# Side-chain replacements in a minibinder for a BrnT family toxin

The target is a bacterial BrnT family toxin.

Target sequence: MEFFKEPLEFEWDAGNREKNFLKHRVSTTECEEVFFDPHKRMIREVLFPAGGRRERRHVLIGRTSEKRVLYVVFTMRTGRIRVISARDLSRRERGLSA

Starting binder: MELTYENIDRASIDELARFFDDVLREHPEHRRELREVAPGRPGDAQFLRAFLYHFLDLREKGQLATFDVAEFVHLYDDMEDDQ

This is the structural model for those sequences.
Amino acid sequence: MEFFKEPLEFEWDAGNREKNFLKHRVSTTECEEVFFDPHKRMIREVLFPAGGRRERRHVLIGRTSEKRVLYVVFTMRTGRIRVISARDLSRRERGLSA
Amino acid sequence: MELTYENIDRASIDELARFFDDVLREHPEHRRELREVAPGRPGDAQFLRAFLYHFLDLREKGQLATFDVAEFVHLYDDMEDDQ
């Protein structure tokens, strides 16, 4: 895992702690598990205008410990992983998990 | 003004709209699709910047033929909820 420095550290606050569970029934534990999947794949990188600056956002596809396949959008802030969005992989997206 | 990351960074809403219109003039299929999947989005500066960044990234990689506007709109919606 060349992109990440161990130990992996996550940033959770009021802005992201509950939204993925409320929207997609994905817990923070499940989000974190995807980053430890040895077969996870980073499939896309985009720039997002966050707060007036270009912030690099990444799309990760990987599995939880219960084999749930997630589509996770995240960014790196101050050396920590901030999960932006996490949801089940859609049927249209199945080819991305190869 | 050329379409570059730096020019997109500092563009006013009017300049973003001009970049966006120029892109869609060359890609009318994307204009039609945006009208269907994201009719209100082209008036939003944040959406325009994200769209133009993604267009530019694909163009620089020689991958414009892979640009899927509906997929981009879904990804944008995934990202919009977090600052």

All structures and effects on binding described here are computed, and none has been tested by experiment.

## Contacts around target L47 to R54

Where Y5->E + Y53->L + D81->E + Q83->L is made, predicted affinity slips, so the starting binder remains the parent. In binder helix 1, Y5 rests against target L47 and R54, which glutamate only grazes. In helix 4, L53 keeps the tyrosine's partners and adds target F48. In the binder's tail, E81 retains the salt bridge to target K23, and L83 makes no lasting contact. Lost packing at position 5 is a plausible cause, though it is not isolated.

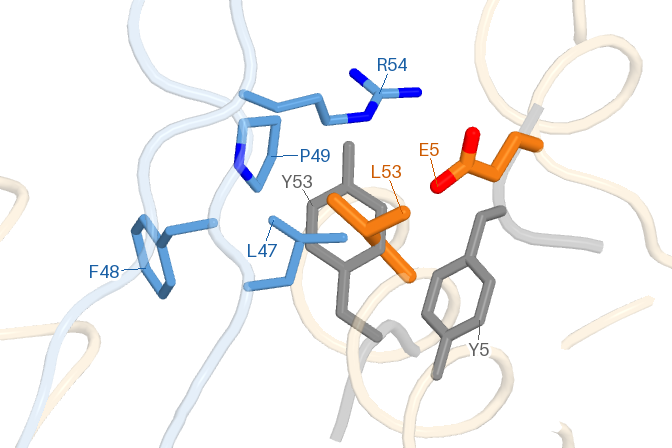
Y53->L and Y5->E beside target L47, F48, P49 and R54, with old side chains gray, new ones orange and target residues blue. Throughout, dashed lines are the polar contacts of just the one model drawn; the text goes by what most predictions agree on, which may be fewer bonds.

Once H54->I is in the sequence, affinity is predicted to be lower, and the parent stays. This helix 4 histidine lies against target V46. Isoleucine also reaches target F48, but the binder shifts, and its D9 and Q46 lose packing. The branched side chain may fit only by displacing the binder.

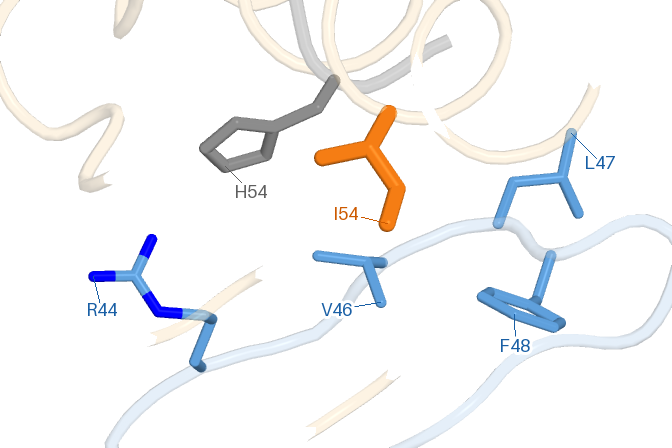
H54->I with target R44, V46, L47 and F48.

For P42->R, the model expects binding to rise, and this design becomes the parent. Neither residue in this binder loop holds a contact with the target. Elsewhere, binder A50 and Y53 gain packing around target F48 and P49, while binder D9, Q46 and R49 lose some. Removing proline might let helix 4 settle differently, but the contacts offer no direct explanation.

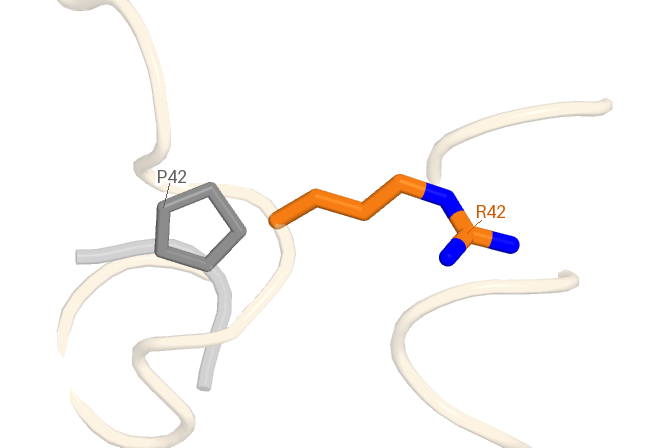
P42->R, with no target residue near enough to draw.

Where Y5->E + I13->D + Y53->F is made, modelled affinity drops sharply, and the design is discarded. Binder E5 trades packing on target L47 and R54 for a salt bridge to R54. Binder F53 keeps only R54, losing target L47, F48 and P49. Binder position 13, in helix 2, is off the interface, although a charge there could disturb the fold. The ion pair seems poor compensation for the lost nonpolar contact, but no one replacement can be blamed.

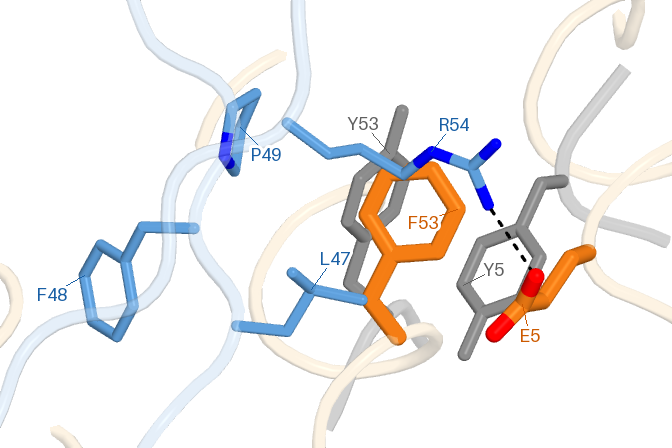
Y53->F and Y5->E near target L47, F48, P49 and R54.

Once Y5->F is in the sequence, predicted affinity is essentially unchanged, and the parent is kept. Both rings lie against target L47 and R54, suggesting that the hydroxyl contributes little.

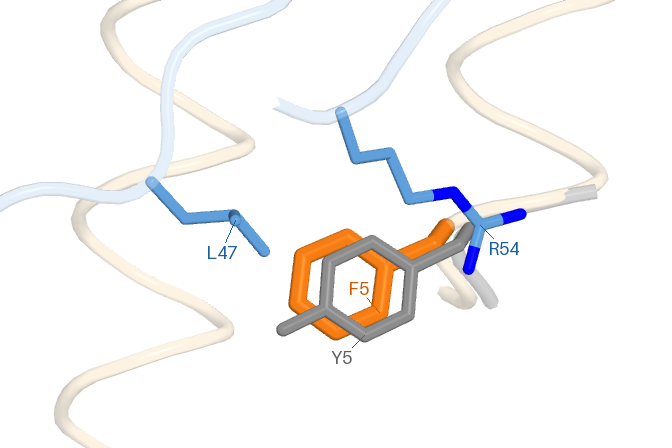
Y5->F beside target L47 and R54.

## Binder helices facing the target's strands

For L75->F, the model expects binding to fall, so leucine stays. In binder helix 5, L75 sits against target V46, V59 and V73. Phenylalanine keeps these and adds target F48, but binder M79 loses target V46. The larger ring probably crowds a patch that leucine already fills.

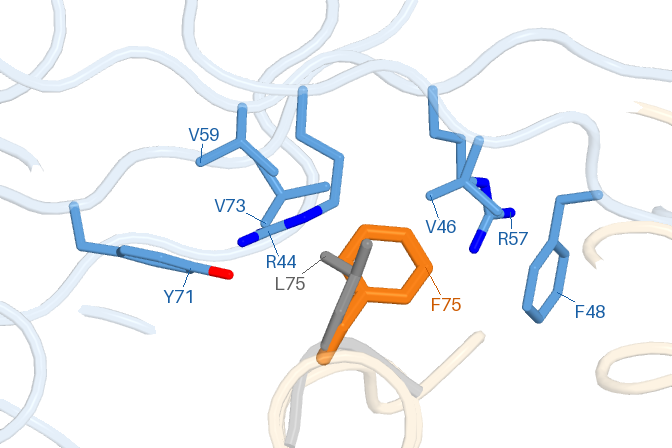
L75->F among target R44, V46, F48, R57, V59, Y71 and V73.

Where D9->E + D44->N + F51->Y + Y53->F is made, predicted affinity climbs, and all four replacements are carried forward. In the parent, binder D9 has no stable partner, whereas the longer E9 lies along target R54 and forms a salt bridge with it. Binder positions 44 and 51 remain off the interface. Binder F53 here preserves the tyrosine's packing on target L47, F48, P49 and R54, so phenylalanine alone is unlikely to explain the earlier loss of that packing. E9 is the most visible change, though its share of the gain is unknown.

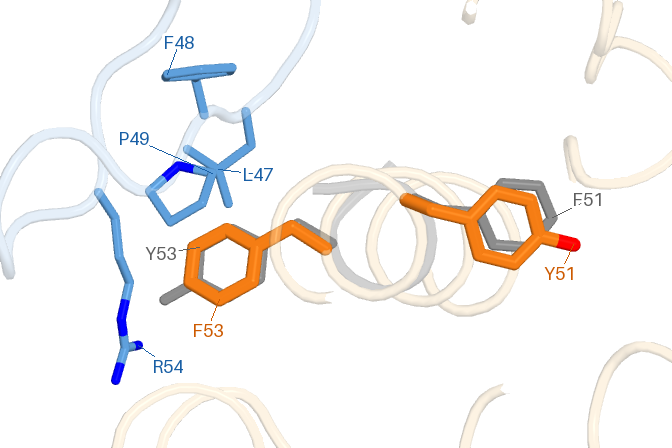
Y53->F and F51->Y with target L47, F48, P49 and R54.

Once Y5->F + Q46->H + E80->K is in the sequence, affinity is expected to be higher, giving a new parent. Binder F5 packs as the tyrosine does. In helix 4, Q46 only brushes target F48, while H46 rests on F48 and P49 and hydrogen-bonds to the P49 backbone. Binder K80 makes slight contact with F48, where E80 has none. Nearby, binder M79 and D82 gain backbone hydrogen bonds to target R57, and binder Q83 bonds to the backbone of target G51. Since Y5->F alone is neutral, the other replacements are likelier contributors, perhaps by seating the tail more closely.

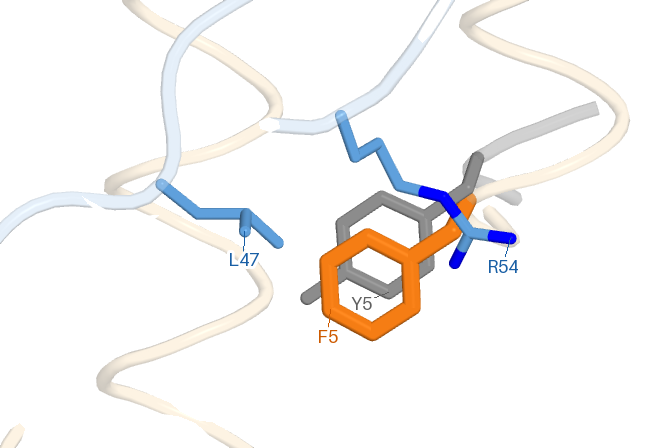
Y5->F next to target L47 and R54.

## Helices 4 and 5 and the binder's tail

For H46->Q + A50->G + D57->E + D82->G, the model expects binding to fall steeply, and the parent stands. Binder Q46 keeps the packing but loses the hydrogen bond to target P49. Binder G50 gives up alanine's close fit against target F48 and P49, and may loosen helix 4. Binder E57 preserves contact with target L47 and the salt bridge to target R56. Binder G82 forfeits the aspartate's salt bridges to target K19, R57, R77 and R82. The glycines are the likeliest causes, although neither is tested alone.

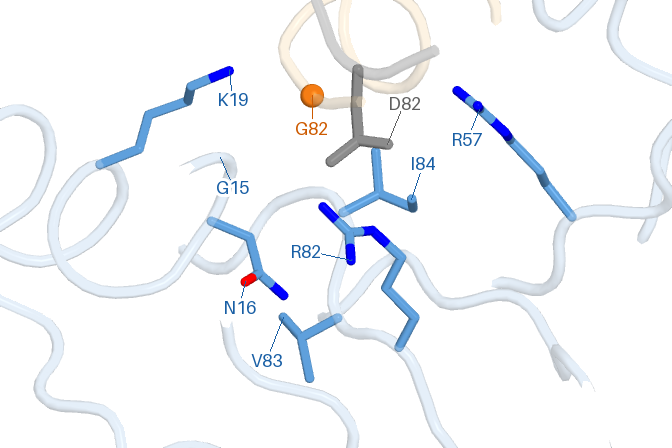
D82->G near target G15, N16, K19, R57, R82, V83 and I84.

Where H46->R is made, predicted affinity is preserved, and histidine is retained. Arginine loses the packing on target F48 and P49 and the backbone hydrogen bond, and binder D82 loses its salt bridge to target R57. The histidine's contacts therefore appear dispensable, which cautions against crediting them with the earlier gain.

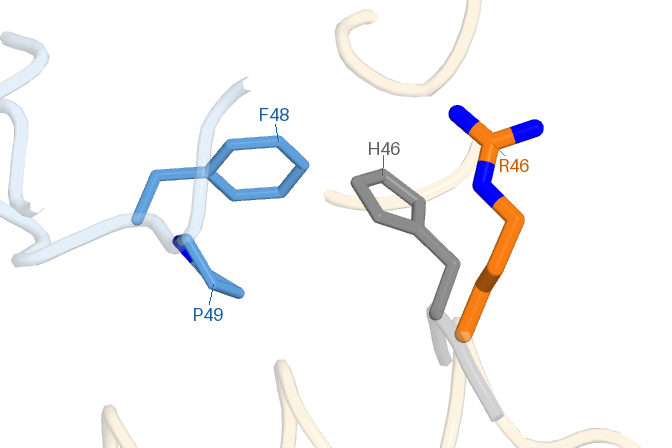
H46->R beside target F48 and P49.

Once D82->E is in the sequence, affinity is predicted to be higher, and this design takes over as parent. Binder E82 keeps salt bridges to target R77 and R82, the backbone hydrogen bond to target R57 and contact with target I84. It gives up the salt bridges to target K19 and R57 but now lies against R57 and R82. The extra methylene may let the acid nestle among the arginines, so fit could matter more than the number of ion pairs.

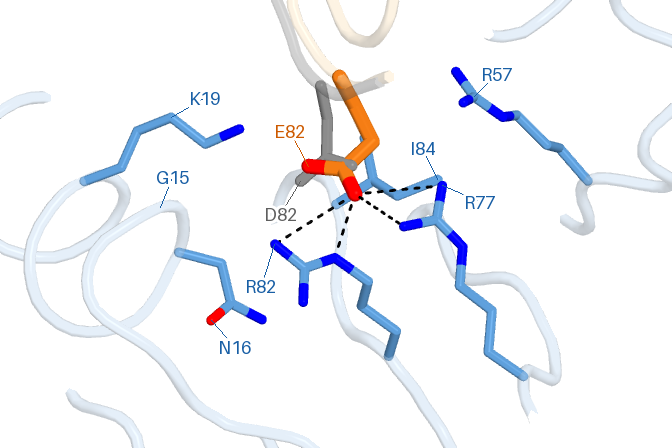
D82->E among target G15, N16, K19, R57, R77, R82 and I84.

For L75->W, the model expects binding to fall markedly, and the replacement is dropped. Tryptophan leaves the leucine's partners, target V59 and V73, for target V46 and F48. Binder E82 also loses its packing on target R57 and R82 and its salt bridge to target R77. Together with the phenylalanine result, this suggests a site with little room for aromatic bulk.

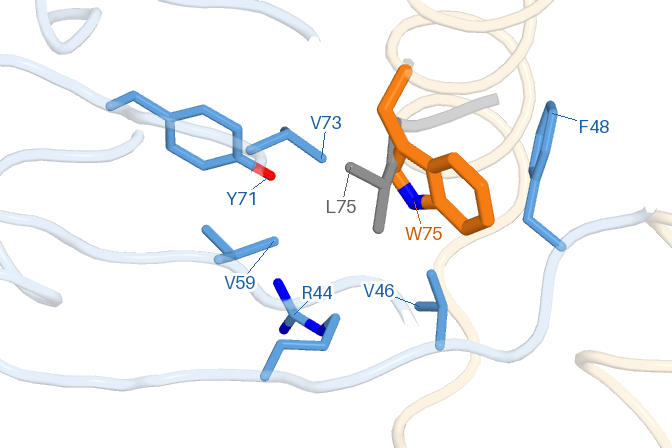
L75->W with target R44, V46, F48, V59, Y71 and V73.

## Packing along helices 1, 4 and 5

Where F5->L is made, modelled affinity holds about level, and the parent keeps F5. Leucine covers the same target residues, L47 and R54, so a nonpolar side chain seems sufficient without a ring.

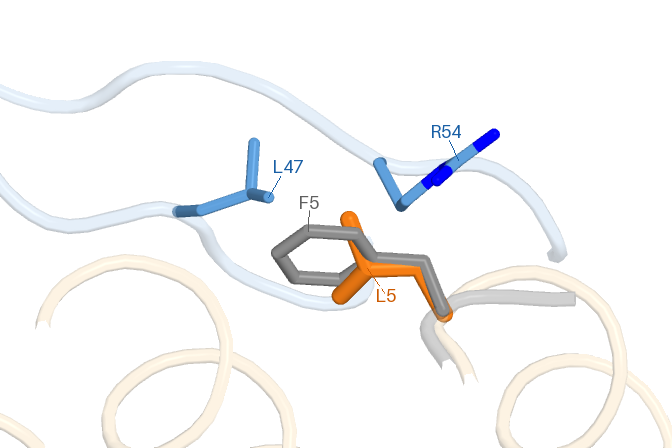
F5->L against target L47 and R54.

Once R49->V is in the sequence, predicted affinity is much the same, and the replacement is not adopted. Both side chains at this helix 4 position touch target P49. The contact probably relies on the arginine's hydrocarbon stem more than its charge.

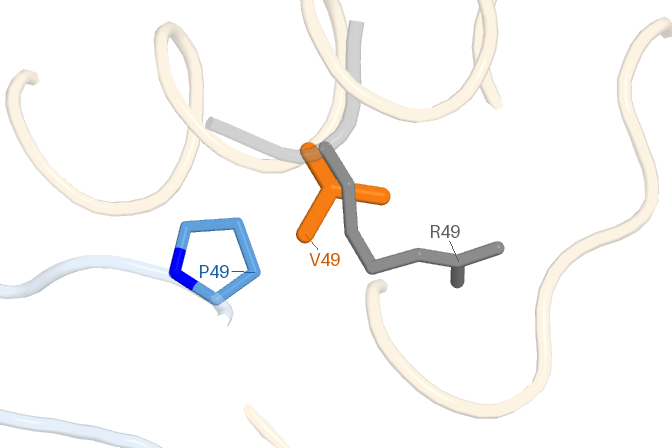
R49->V next to target P49.

For F5->W + R49->L + M79->Y, the model expects binding to fall drastically, and the parent is unchanged. The complex cannot be modelled with confidence, so the new contacts are unknown. In the parent, binder F5 touches target L47 and R54, binder R49 touches target P49, and M79 in helix 5 fits among target V46, F48, R57 and V73. A rigid tyrosine may not fit where flexible methionine does, but the other replacements could also be responsible.

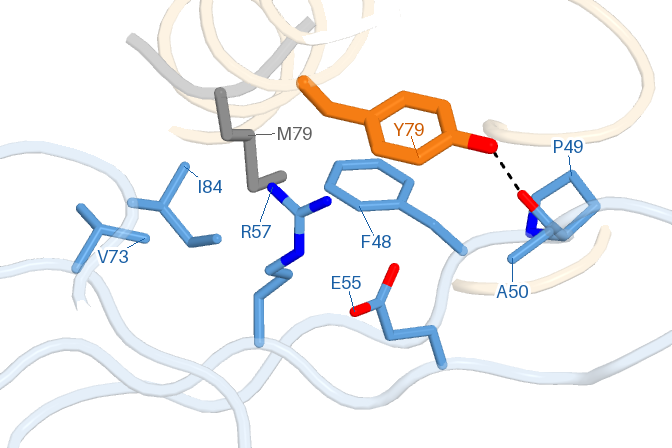
M79->Y with target F48, P49, A50, E55, R57, V73 and I84.

Where F53->M is made, predicted affinity slips, so phenylalanine remains. Methionine touches the same target residues, L47, F48, P49 and R54. However, binder H46 loses its hydrogen bond, and binder L75 loses target V59 and V73. A flat ring may hold the binder in register better than a flexible chain.

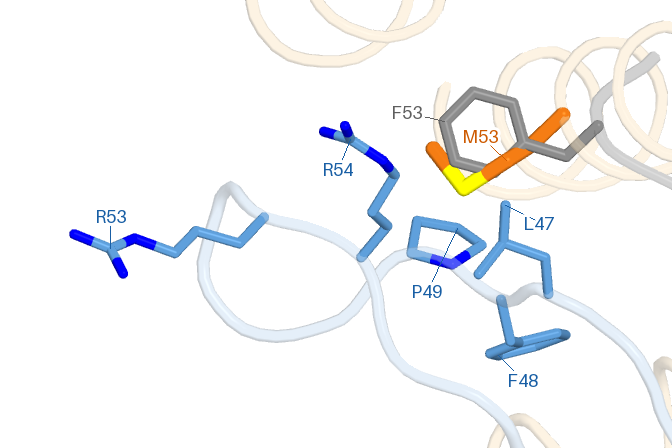
F53->M beside target L47, F48, P49, R53 and R54.

Once E6->W + H54->M + A70->W + E71->D is in the sequence, affinity is expected to be much lower, and the design is set aside. Binder W6 loses the glutamate's faint contact with target R54, while binder M54 still meets target V46. In helix 5, W70 leans on target R92, which alanine scarcely reaches, and D71 keeps the salt bridge to target R44 while adding one to R92. Binder Q83 loses a backbone hydrogen bond to target R53. These changes do not readily explain so large a loss.

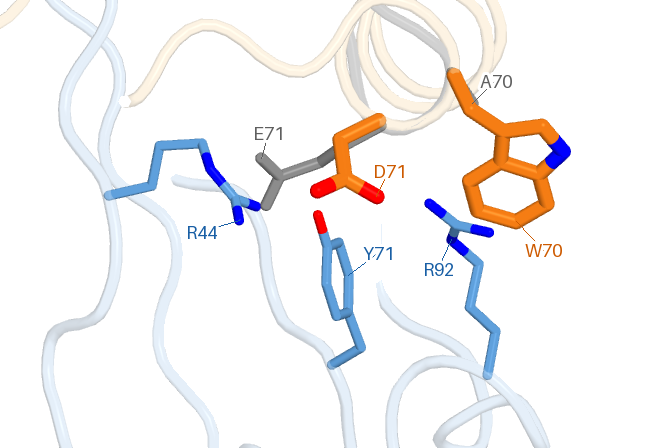
E71->D and A70->W near target R44, Y71 and R92.

## The interface as a whole

The best design is the one produced by D82->E. It carries Y5->F + D9->E + P42->R + D44->N + Q46->H + F51->Y + Y53->F + E80->K + D82->E, has a confidently modelled interface, and is predicted to bind far better than the starting binder.

Final binder: MELTFENIERASIDELARFFDDVLREHPEHRRELREVAPGRRGNAHFLRAYLFHFLDLREKGQLATFDVAEFVHLYDDMKDEQ

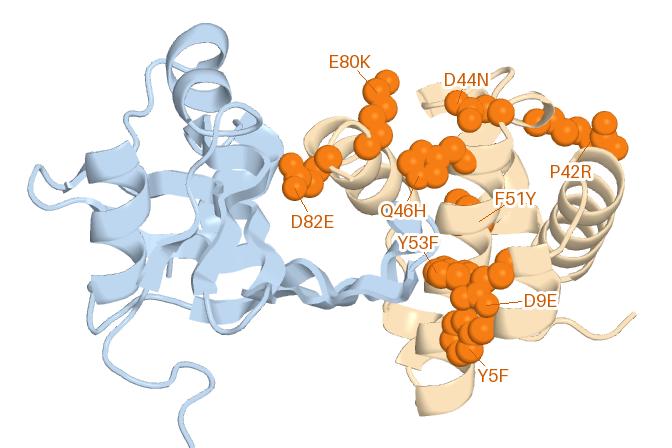
The final complex, with the target pale blue, the binder pale orange and side chains that differ from the start as orange spheres.

The predictions favor close nonpolar packing on target V46 to P49, V59 and V73. On the binder, this means an aromatic ring at 53, leucine at 75, and tyrosine, phenylalanine or leucine at 5. Binder A50 and M79 also carry this patch and seem worth keeping, though they are changed only alongside other positions. Histidine is preferred to isoleucine at binder position 54, while 46 and 49 tolerate some variation.

Around this patch, the predictions favor acids facing the target's arginines. Glutamate at binder position 82, beside target R77 and R82, has the clearest support. Binder E9, D57, E71 and D78 pair with target R54, R56, R44 and R87, respectively, though their individual value is untested. Arginine is also favored over proline at binder position 42, away from the interface.

The predictions argue against aromatic bulk at binder position 75 and methionine at 53. With less certainty, because the evidence comes from combined replacements, they also disfavor glutamate at 5, glycine at 50 or 82, and tyrosine at 79.